The target is the ribonuclease P protein component from the Parcubacteria group.

Target sequence: MISKNRRIPRELFKPLLESRKYFNSAHFSLRIAKAETPRLTISVSKKVSKKAVVRNKIRRRVYSAVHNLMPELSDNLFLLIAKAGSENIKGQDLKDELVELLKKV

Starting nanobody, numbered sequentially along its chain: QVQLQESGGGLVQAGGSLRLSCAASGSDFSDSFMGWYRQAPGKQREFVAISHDEYTSYAGSVKGRFTISRDNAKNTVYLQMNSLEPEDTAVYYCNVVLGPNSYWGQGTQVTVSA

Here is the predicted structure of the unmutated complex.
């Protein structure tokens, strides 16, 4: 689980709104904007699941999977957005997908 | 085809309130950014507020007075504007960002008289 200071603060969501850098994988999309330090947040909407327990499980899996990747991330804001079906990916498959997605940056 | 329909503008006295609405149609907006910009006469369009998932952010000039909210069942974003000042007079534009695409409403006039 990455610490809150490595997550995107609310006041920095405007650069993400204005960014044109958008990437996809099977279970996630990624929007990035330039920043002074790398920050990452996973967004899981009720479209993925109406159950908060399920959405929080996806968040925990993603944050666990990216924990060791954080030092290698470029100086950007990284907003991951979970797609429908993302509750079904976990473990090494999840990590491999996120590595491939983040390499597109 | 994405369509945005704004409403709720008008004339109000200083200290008053207005609520703007922007209804989006033509796509799945679950993962969209929805927000508001404004443009006063002779000035550049400026950011007002943004909503994405549970996150909201505001321009400093409106923080504490304006509240953005959304109803995902109706694909509608709202801007509740309280304690209005003459300096808030502008055309207010709805903005929706979905994937690589950005969409803009036609604008709604807000006029705040002294």
């Amino acid at each position: 689980m990455i610490s809150k200071n490595r997550r995107i603060p609310r006041e920095l969501f405007k650069p993400l709104l204005e960014s044109r850098k958008y990437f996809n994988s099977a279970h996630f999309s990624l929007r990035i904007a330039k920043a002074e330090t790398p920050r990452l947040t996973i967004s899981v909407s009720k479209k993925v699941s109406k159950k908060a327990v399920v959405r929080n499980k996806i968040r925990r899996r993603v944050y666990s999977a990216v924990h060791n990747l954080m030092p290698e991330l470029s100086d950007n804001l990284f907003l991951l957005i979970a797609k429908a079906g993302s509750e079904n990916i976990k473990g090494q498959d999840l990590k491999d997908e996120l590595v491939e997605l983040l390499k597109k940056v | 085809q994405v369509q945005l329909q704004e409403s709720g503008g008008g004339l109000v006295q200083a200290g008053g309130s207005l609520r703007l609405s922007c209804a989006a149609s033509g796509s799945d907006f679950s993962d969209s950014f929805m927000g508001w910009y404004r443009q006063a006469p002779g000035k550049q369009r400026e950011f007002v507020a943004i909503s994405h998932d549970e996150y909201t952010s505001y321009a400093g000039s409106v923080k504490g007075r304006f509240t953005i909210s959304r109803d995902n069942a109706k694909n509608t974003v709202y801007l509740q504007m309280n304690s209005l000042e003459p300096e808030d007079t502008a055309v207010y534009y709805c903005n929706v960002v979905l994937g690589p695409n950005s969409y803009w409403g036609q604008g709604t006039q807000v006029t705040v008289s002294a």

All structures and binding outcomes here are computed predictions, not measurements.

## Variant 1: N95I

Asn95, in the binder's CDR3, only grazes Leu17 on a target helix. With N95I, the binder is predicted to hold more tightly than the parent sequence, here the starting nanobody. Ile95 rests against Leu17, and a branched hydrocarbon probably suits that leucine better than a polar amide does. The mutation is carried forward.

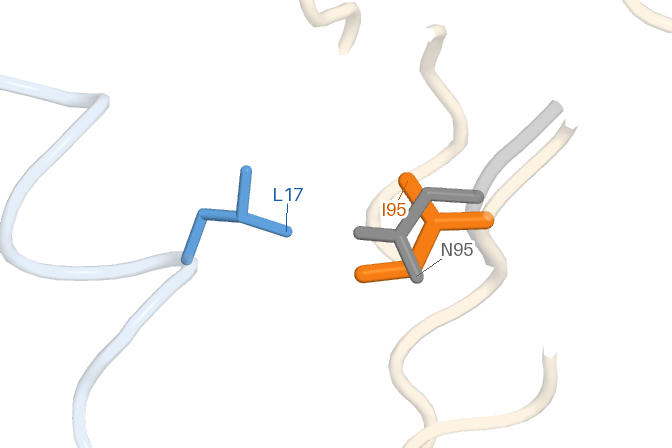
N95I beside target Leu17, with the old side chain in gray, the new one in orange and the target in blue. Here and below, any dashes link polar atoms that lie close in one sampled model; only those that persist from model to model count as bonds in the text.

## Variant 2: G99P

Gly99 in CDR3 hydrogen-bonds through its backbone to target Arg31. According to the model, G99P sharply lowers affinity. No reliable bound arrangement emerges, so there are no new contacts to read. Proline restricts the backbone and lacks an amide hydrogen, which may rule out the loop shape that glycine allows. Gly99 stays.

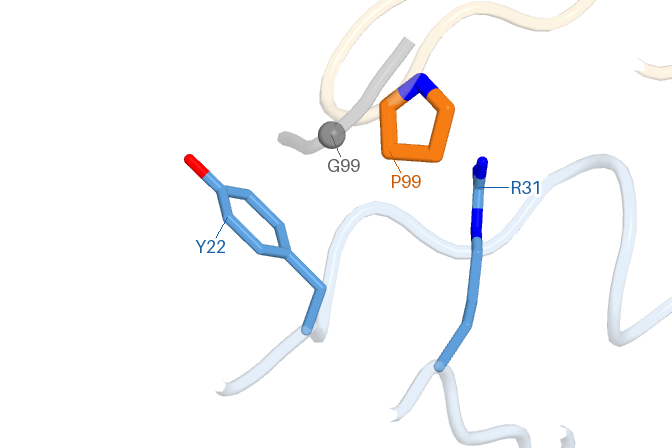
G99P with target Tyr22 and Arg31.

## Variant 3: D28W

Asp28 in CDR1 forms a salt bridge with Lys47 in a target loop. Compared with the parent sequence, the D28W variant ranks lower for predicted binding. Tryptophan hardly reaches the lysine, while binder Ser30 and Asp31 lose their contacts with target Lys47 and Ile81, respectively. Trading a charge for a bulky ring seems to unsettle CDR1, and the mutation is dropped.

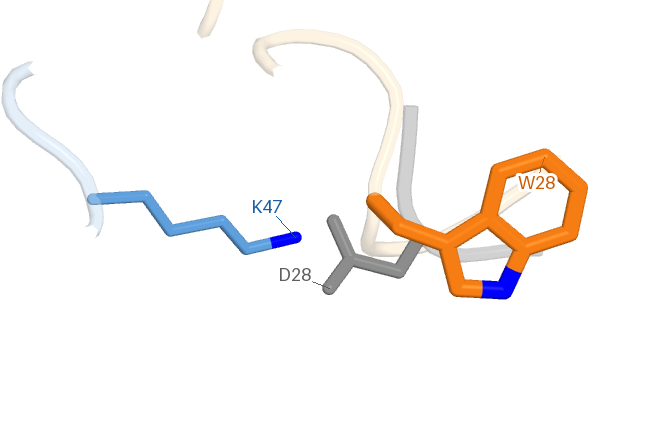
D28W with target Lys47.

## Variant 4: H52Y and S102R

His52 in CDR2 lies against Leu79 and Ile81 on a target strand, while Ser102 in CDR3 has no lasting partner. Given H52Y and S102R, the model expects greatly improved binding.

Tyr52 contacts target Ile8, Phe13 and Leu79 and hydrogen-bonds to Ser43, although binder Tyr55 loses touch with target Thr41. Arg102 hydrogen-bonds to the backbone of target Leu17 and leans on Glu18, despite the like charge of Arg20 nearby. Either mutation could contribute, and this variant cannot divide the credit. Both join the parent sequence.

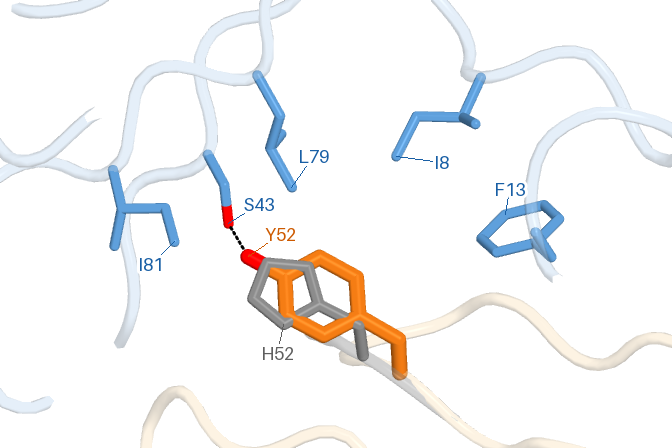
H52Y with target Ile8, Phe13, Ser43, Leu79 and Ile81.

## Variant 5: D31K and F33L

In CDR1, Asp31 now hydrogen-bonds to target Ser45, pairs with Lys47 and touches Ile81. Binder Phe33 sits against target Leu16, Leu17, Arg31 and Leu79. The prediction for D31K with F33L is far worse than for the parent sequence.

Lys31 retains only Ile81, and Leu33 only Leu16 and Leu17. A positive charge near target Lys47 and a smaller side chain at binder position 33 are both plausible costs. Neither mutation is kept.

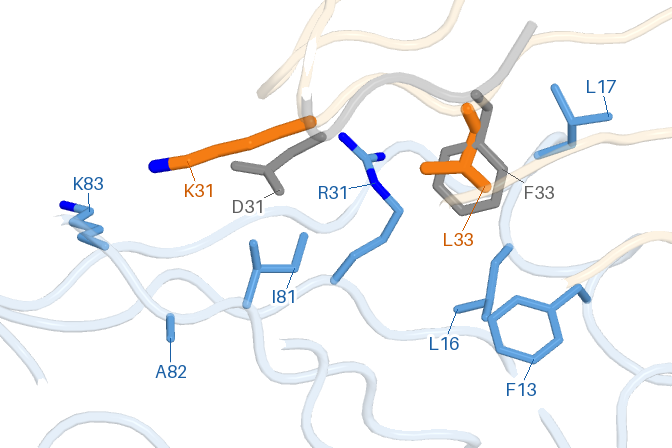
D31K and F33L with target residues including Leu16, Leu17, Arg31 and Ile81.

## Variant 6: R102I

Binder Arg102 bonds to the backbone of target Leu17 and touches Glu18, close to Arg20. The R102I binder is predicted to be much looser than the parent sequence. Ile102 contacts Arg20, but its side chain cannot hydrogen-bond, which probably explains the loss. A restored salt bridge from binder Asp28 to target Lys47 does not compensate, and Arg102 stays.

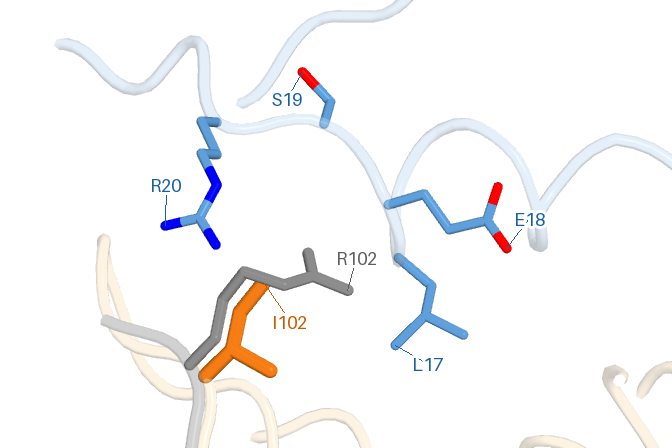
R102I with target Leu17, Glu18, Ser19 and Arg20.

## Variant 7: Y52T

Binder Tyr52 spans target Ile8, Phe13 and Leu79 and bonds to Ser43. By the model's estimate, Y52T probably lowers affinity. Thr52 merely brushes Phe13. Binder Asp53 and Glu54 find new contacts along target Ser43 to Ser45, but binder Asp31 loses its bonds to Ser45 and Lys47. Threonine appears too short to fill the ring's place and is not adopted.

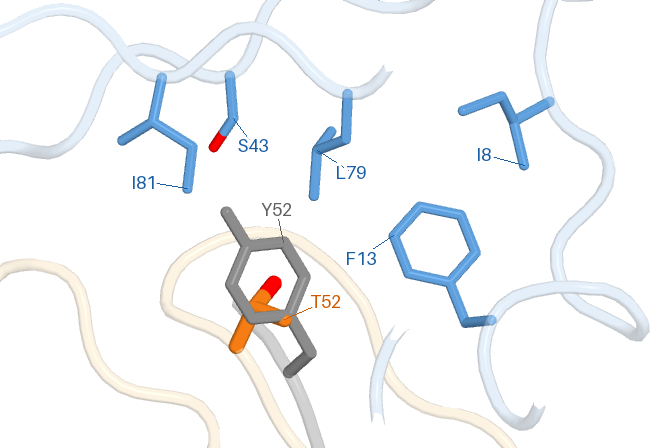
Y52T with target Ile8, Phe13, Ser43, Leu79 and Ile81.

## Variant 8: G99K and R102E

Gly99 and Arg102 link CDR3 to target Arg31 and the Leu17 backbone, respectively. Set against the parent sequence, the variant with G99K and R102E ranks far lower for predicted binding. The model cannot place this binder with confidence. Lost backbone freedom at 99 or a lost hydrogen-bond donor at 102 could be responsible, but there are no contacts to check. Both mutations are discarded.

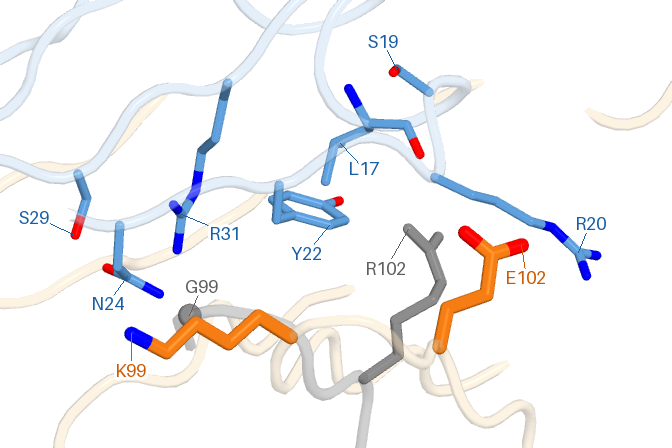
G99K and R102E with target residues including Leu17, Arg20, Tyr22 and Arg31.

## Variant 9: F33M

Binder Phe33 bridges the target's helix, at Leu16 and Leu17, and its strands, at Arg31 and Leu79. With F33M, binding is expected to diminish. Methionine keeps the helix contacts and loses the strands, while binder Tyr37 gains packing against target Glu18. Leucine gave up the same strand contacts, suggesting that a broad, flat ring is needed to reach both surfaces. Phe33 remains.

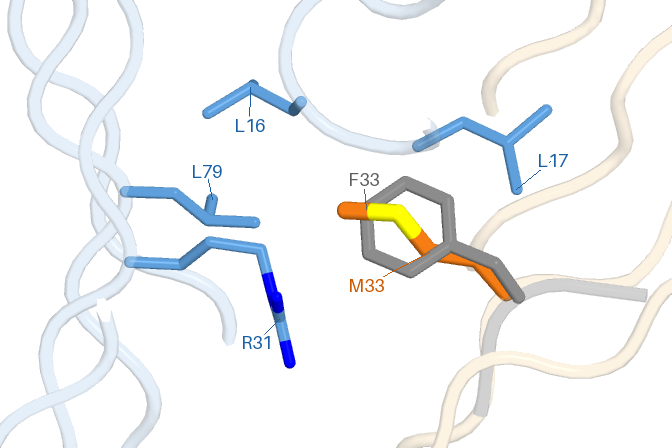
F33M with target Leu16, Leu17, Arg31 and Leu79.

## Variant 10: D31Q

Binder Asp31 bonds to target Ser45, forms a salt bridge with Lys47 and touches Ile81. D31Q comes out about equal to the parent sequence in predicted binding. Gln31 lies against Ser45 and Ile81 and hydrogen-bonds to the backbone of target Ala82, while binder Asp28 takes over the salt bridge. The new interactions seem to offset those lost. With no clear gain, Asp31 is retained.

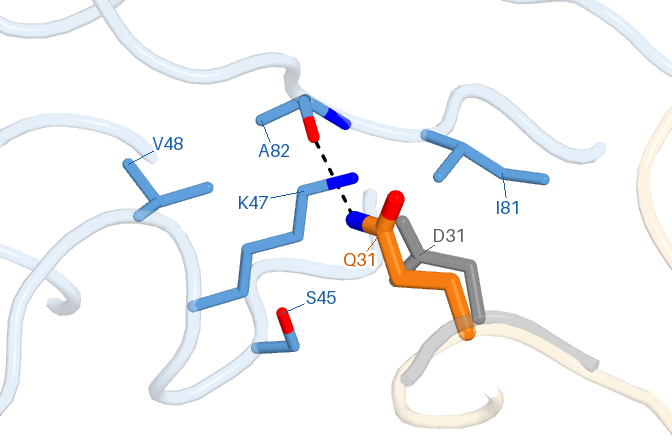
D31Q with target Ser45, Lys47, Val48, Ile81 and Ala82.

## Variant 11: Y52I

Binder Tyr52 combines packing against target Ile8, Phe13 and Leu79 with a hydrogen bond to Ser43. The Y52I binder is modelled as looser than the parent sequence. Ile52 keeps only Phe13. Binder Asp53 and Glu54 pick up contacts around target Ser43 and Ser45, while binder Asp31 lets go of Ser45 and Ile81. Hydrophobicity alone apparently cannot replace tyrosine's reach and hydroxyl, so Tyr52 stays.

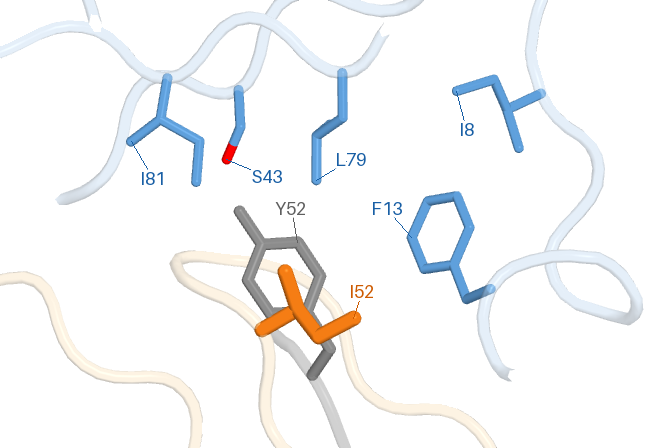
Y52I with target Ile8, Phe13, Ser43, Leu79 and Ile81.

## Variant 12: R102D

Binder Arg102 touches target Glu18 and bonds to the Leu17 backbone, with the positive Arg20 close by. The model indicates that R102D greatly reduces affinity. Asp102 forms a salt bridge with Arg20 but gives up Leu17 and Glu18. Like isoleucine, it has no side-chain hydrogen to donate, so the backbone bond seems to matter more than matching the nearby charge. The mutation is dropped.

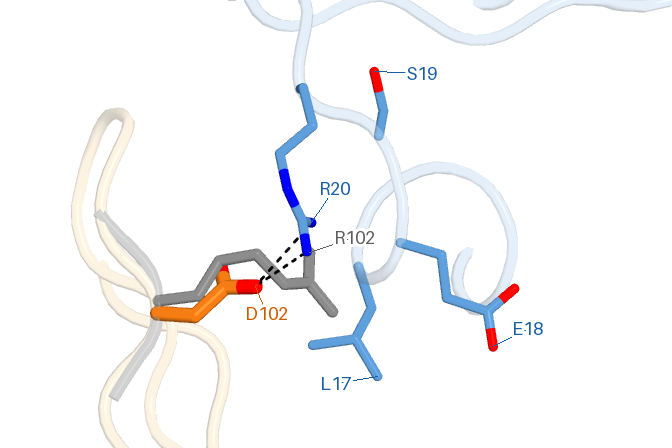
R102D with target Leu17, Glu18, Ser19 and Arg20.

## Variant 13: S30V and D31G

In CDR1, Ser30 rests on target Lys47, and Asp31 engages target Ser45, Lys47 and Ile81. Next to the parent sequence, the variant with S30V and D31G ranks lower for computed binding.

Val30 still meets Lys47, but Gly31 only skims Ile81. Binder Thr56 gains a backbone hydrogen bond to target Arg10. Losing the aspartate's polar contacts is a likely cost, although valine's effect is not isolated. Neither mutation goes forward.

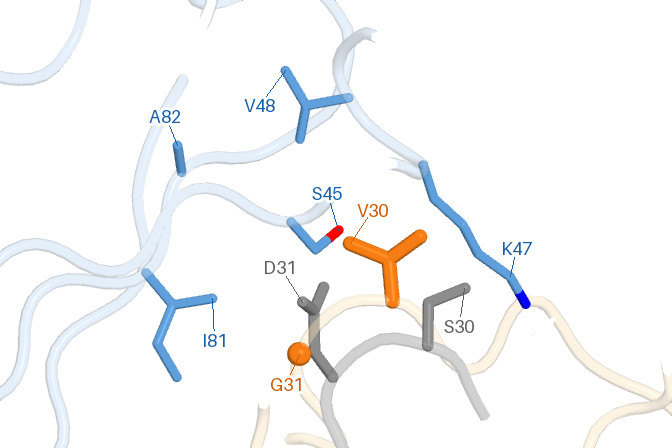
S30V and D31G with target Ser45, Lys47, Val48, Ile81 and Ala82.

## Variant 14: V97N

Val97 in CDR3 is part of the hydrophobic cluster around target Leu17. Given V97N, the model expects much weaker binding. Asn97 still touches Leu17 and hydrogen-bonds to its backbone, but binder Arg102 loses its own bond there. Binder Asp31 also loses its bonds to target Ser45 and Lys47. The amide may fit the cluster poorly and compete with Arg102. Val97 is kept.

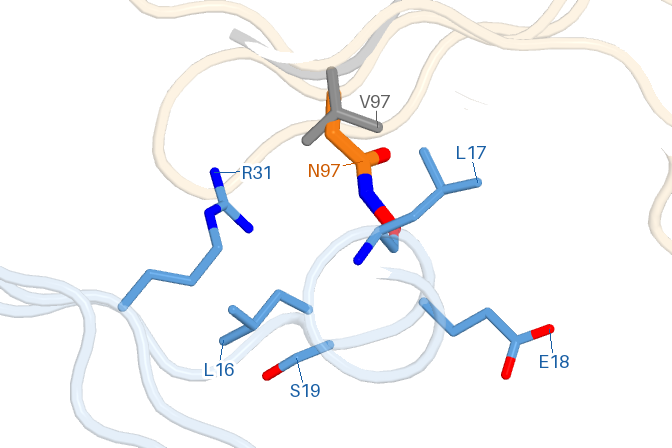
V97N with target Leu16, Leu17, Glu18, Ser19 and Arg31.

## Variant 15: S57W and V97M

Ser57 in CDR2 bonds to the backbone of target Arg10 and touches Phe13, while binder Val97 sits on target Leu17. Together, S57W and V97M give a far worse prediction than the parent sequence.

Trp57 lies against Arg10 and Phe13 without the hydrogen bond, and Met97 still meets Leu17. Binder Asp53 gains contact with target Ser45, but binder Asp31 loses Ser45, Lys47 and Ile81. Extra bulk at either site may disturb the fit, and both mutations are set aside.

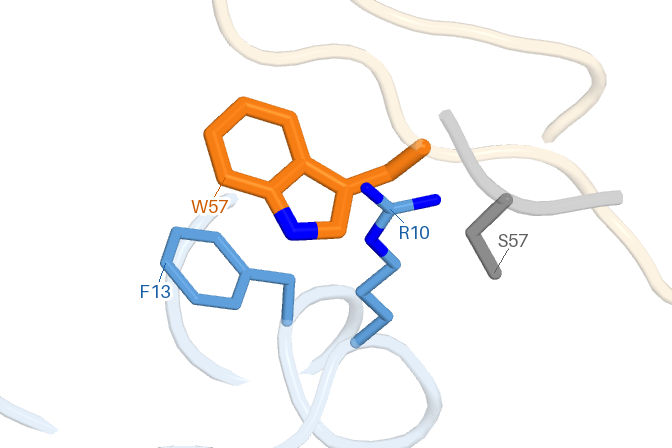
S57W with target Arg10 and Phe13.

## Variant 16: Y55Q and R102Q

Tyr55 in CDR2 contacts target Ile8 and Phe13, and binder Arg102 engages target Glu18 and the Leu17 backbone. With Y55Q and R102Q, predicted binding is roughly on par with the parent sequence.

Gln55 keeps Phe13 and bonds to the Ile8 backbone. Gln102 preserves the Leu17 bond, and binder Asp28 pairs with target Lys47. This fits the idea that position 102 needs a hydrogen-bond donor more than a charge, though the mutations could be offsetting each other. The parent sequence is unchanged.

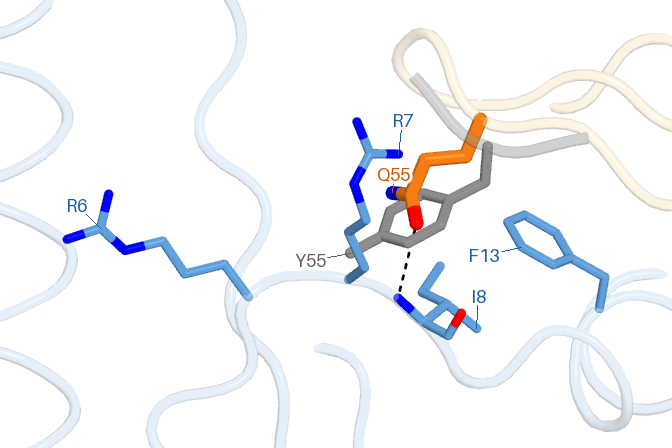
Y55Q with target Arg6, Arg7, Ile8 and Phe13.

## Variant 17: Y55I

Binder Tyr55, which lies against target Ile8 and Phe13, now changes alone. According to the model, Y55I probably boosts affinity. Ile55 keeps Phe13 and trades Ile8 for target Arg10. A compact hydrophobic side chain may sit more snugly against this part of the helix, although the contacts alone do not establish why it helps. Y55I enters the parent sequence.

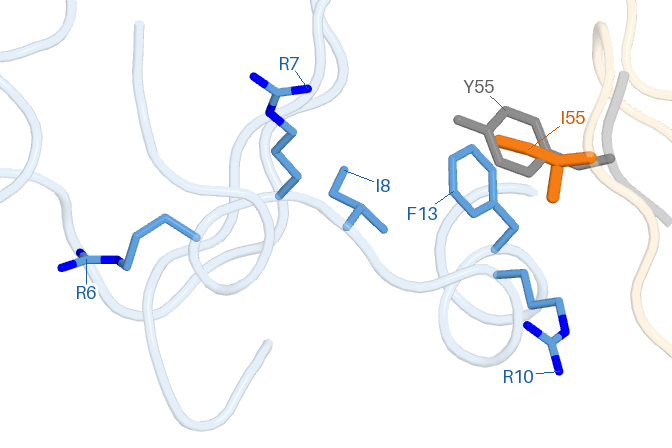
Y55I with target Arg6, Arg7, Ile8, Arg10 and Phe13.

## Variant 18: G99L

Binder Gly99 meets target Arg31 through a backbone hydrogen bond. Relative to the parent sequence, the G99L variant ranks far lower for predicted binding.

The binder shifts on the target, and Leu99 lands on Leu79 and Ile81 without the Arg31 bond. Binder Ser30 and Asp31 lose their packing against target Lys47, and new contacts, such as binder Phe33 with target Ile8, do not make up for it. Taken with the proline and lysine variants, this suggests that the original fit depends on glycine's small size or flexibility. Gly99 stays.

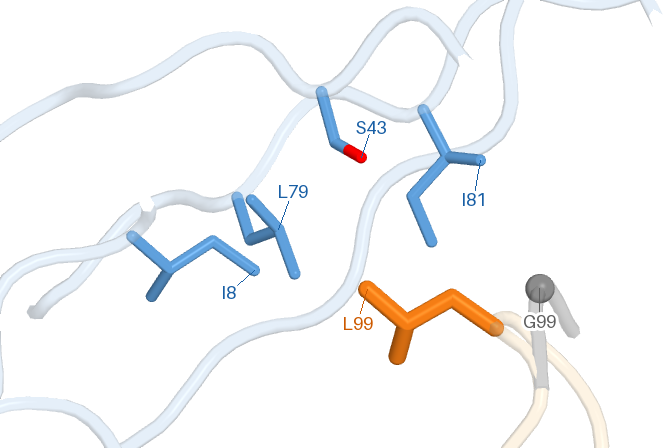
G99L, with the old binder laid onto the new pose, beside target Ile8, Ser43, Leu79 and Ile81.

## Variant 19: I95W

Binder Ile95 rests against target Leu17. With I95W, the model expects greatly diminished binding. Trp95 still contacts Leu17, binder Asp28 gains a salt bridge with target Lys47, and binder Arg102 bonds to the backbone of target Glu18. These contacts do not explain the loss, though the large ring may crowd the cluster around Leu17. Ile95 is retained.

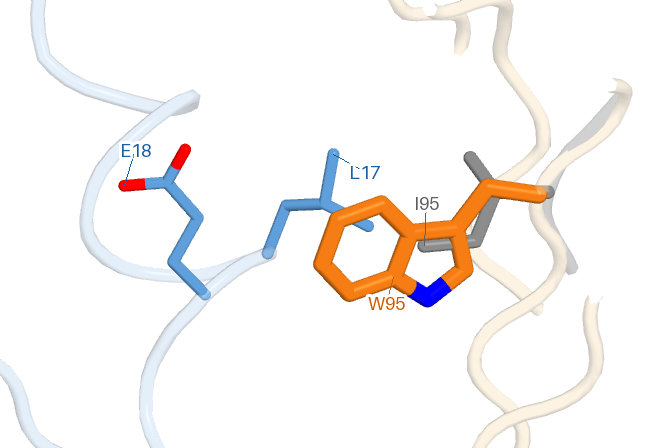
I95W with target Leu17 and Glu18.

## The resulting design

The best design overall carries N95I, H52Y, Y55I and S102R. It is predicted to bind far better than the starting nanobody, and its interface is modelled with confidence.

Final sequence: QVQLQESGGGLVQAGGSLRLSCAASGSDFSDSFMGWYRQAPGKQREFVAISYDEITSYAGSVKGRFTISRDNAKNTVYLQMNSLEPEDTAVYYCIVVLGPNRYWGQGTQVTVSA

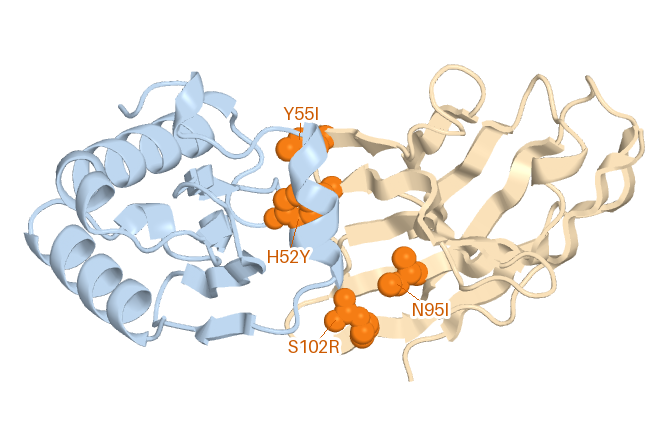
The whole final complex, with the target in pale blue, the binder in pale orange and the side chains that differ from the start as orange spheres.

## What the target wants

The predictions favor a binder that surrounds target Leu17 with well-fitted hydrophobic side chains, supplied here by Phe33, Tyr37, Phe47, Ile50, Ile95 and Val97. At binder position 95, isoleucine does better than asparagine or tryptophan. Valine is preferred at 97, and at 33 an aromatic ring that also reaches target Arg31 and Leu79.

In CDR2, the predictions favor tyrosine at 52, reaching target Phe13, Ser43 and Leu79, and the more compact isoleucine at 55, against target Arg10 and Phe13. In CDR3, they favor glycine at 99 for its backbone bond to target Arg31, and a long hydrogen-bond donor at 102 for the Leu17 backbone: arginine, or possibly glutamine. CDR1 does best with an aspartate available for target Lys47 and with aspartate or glutamine at 31.

The changes to avoid, on these predictions, are tryptophan at binder position 28 or 95, removal of the ring at 33 or 52, a polar amide at 97, replacement of Gly99, and a side chain at 102 that cannot donate a hydrogen bond, even one that complements the charge of target Arg20.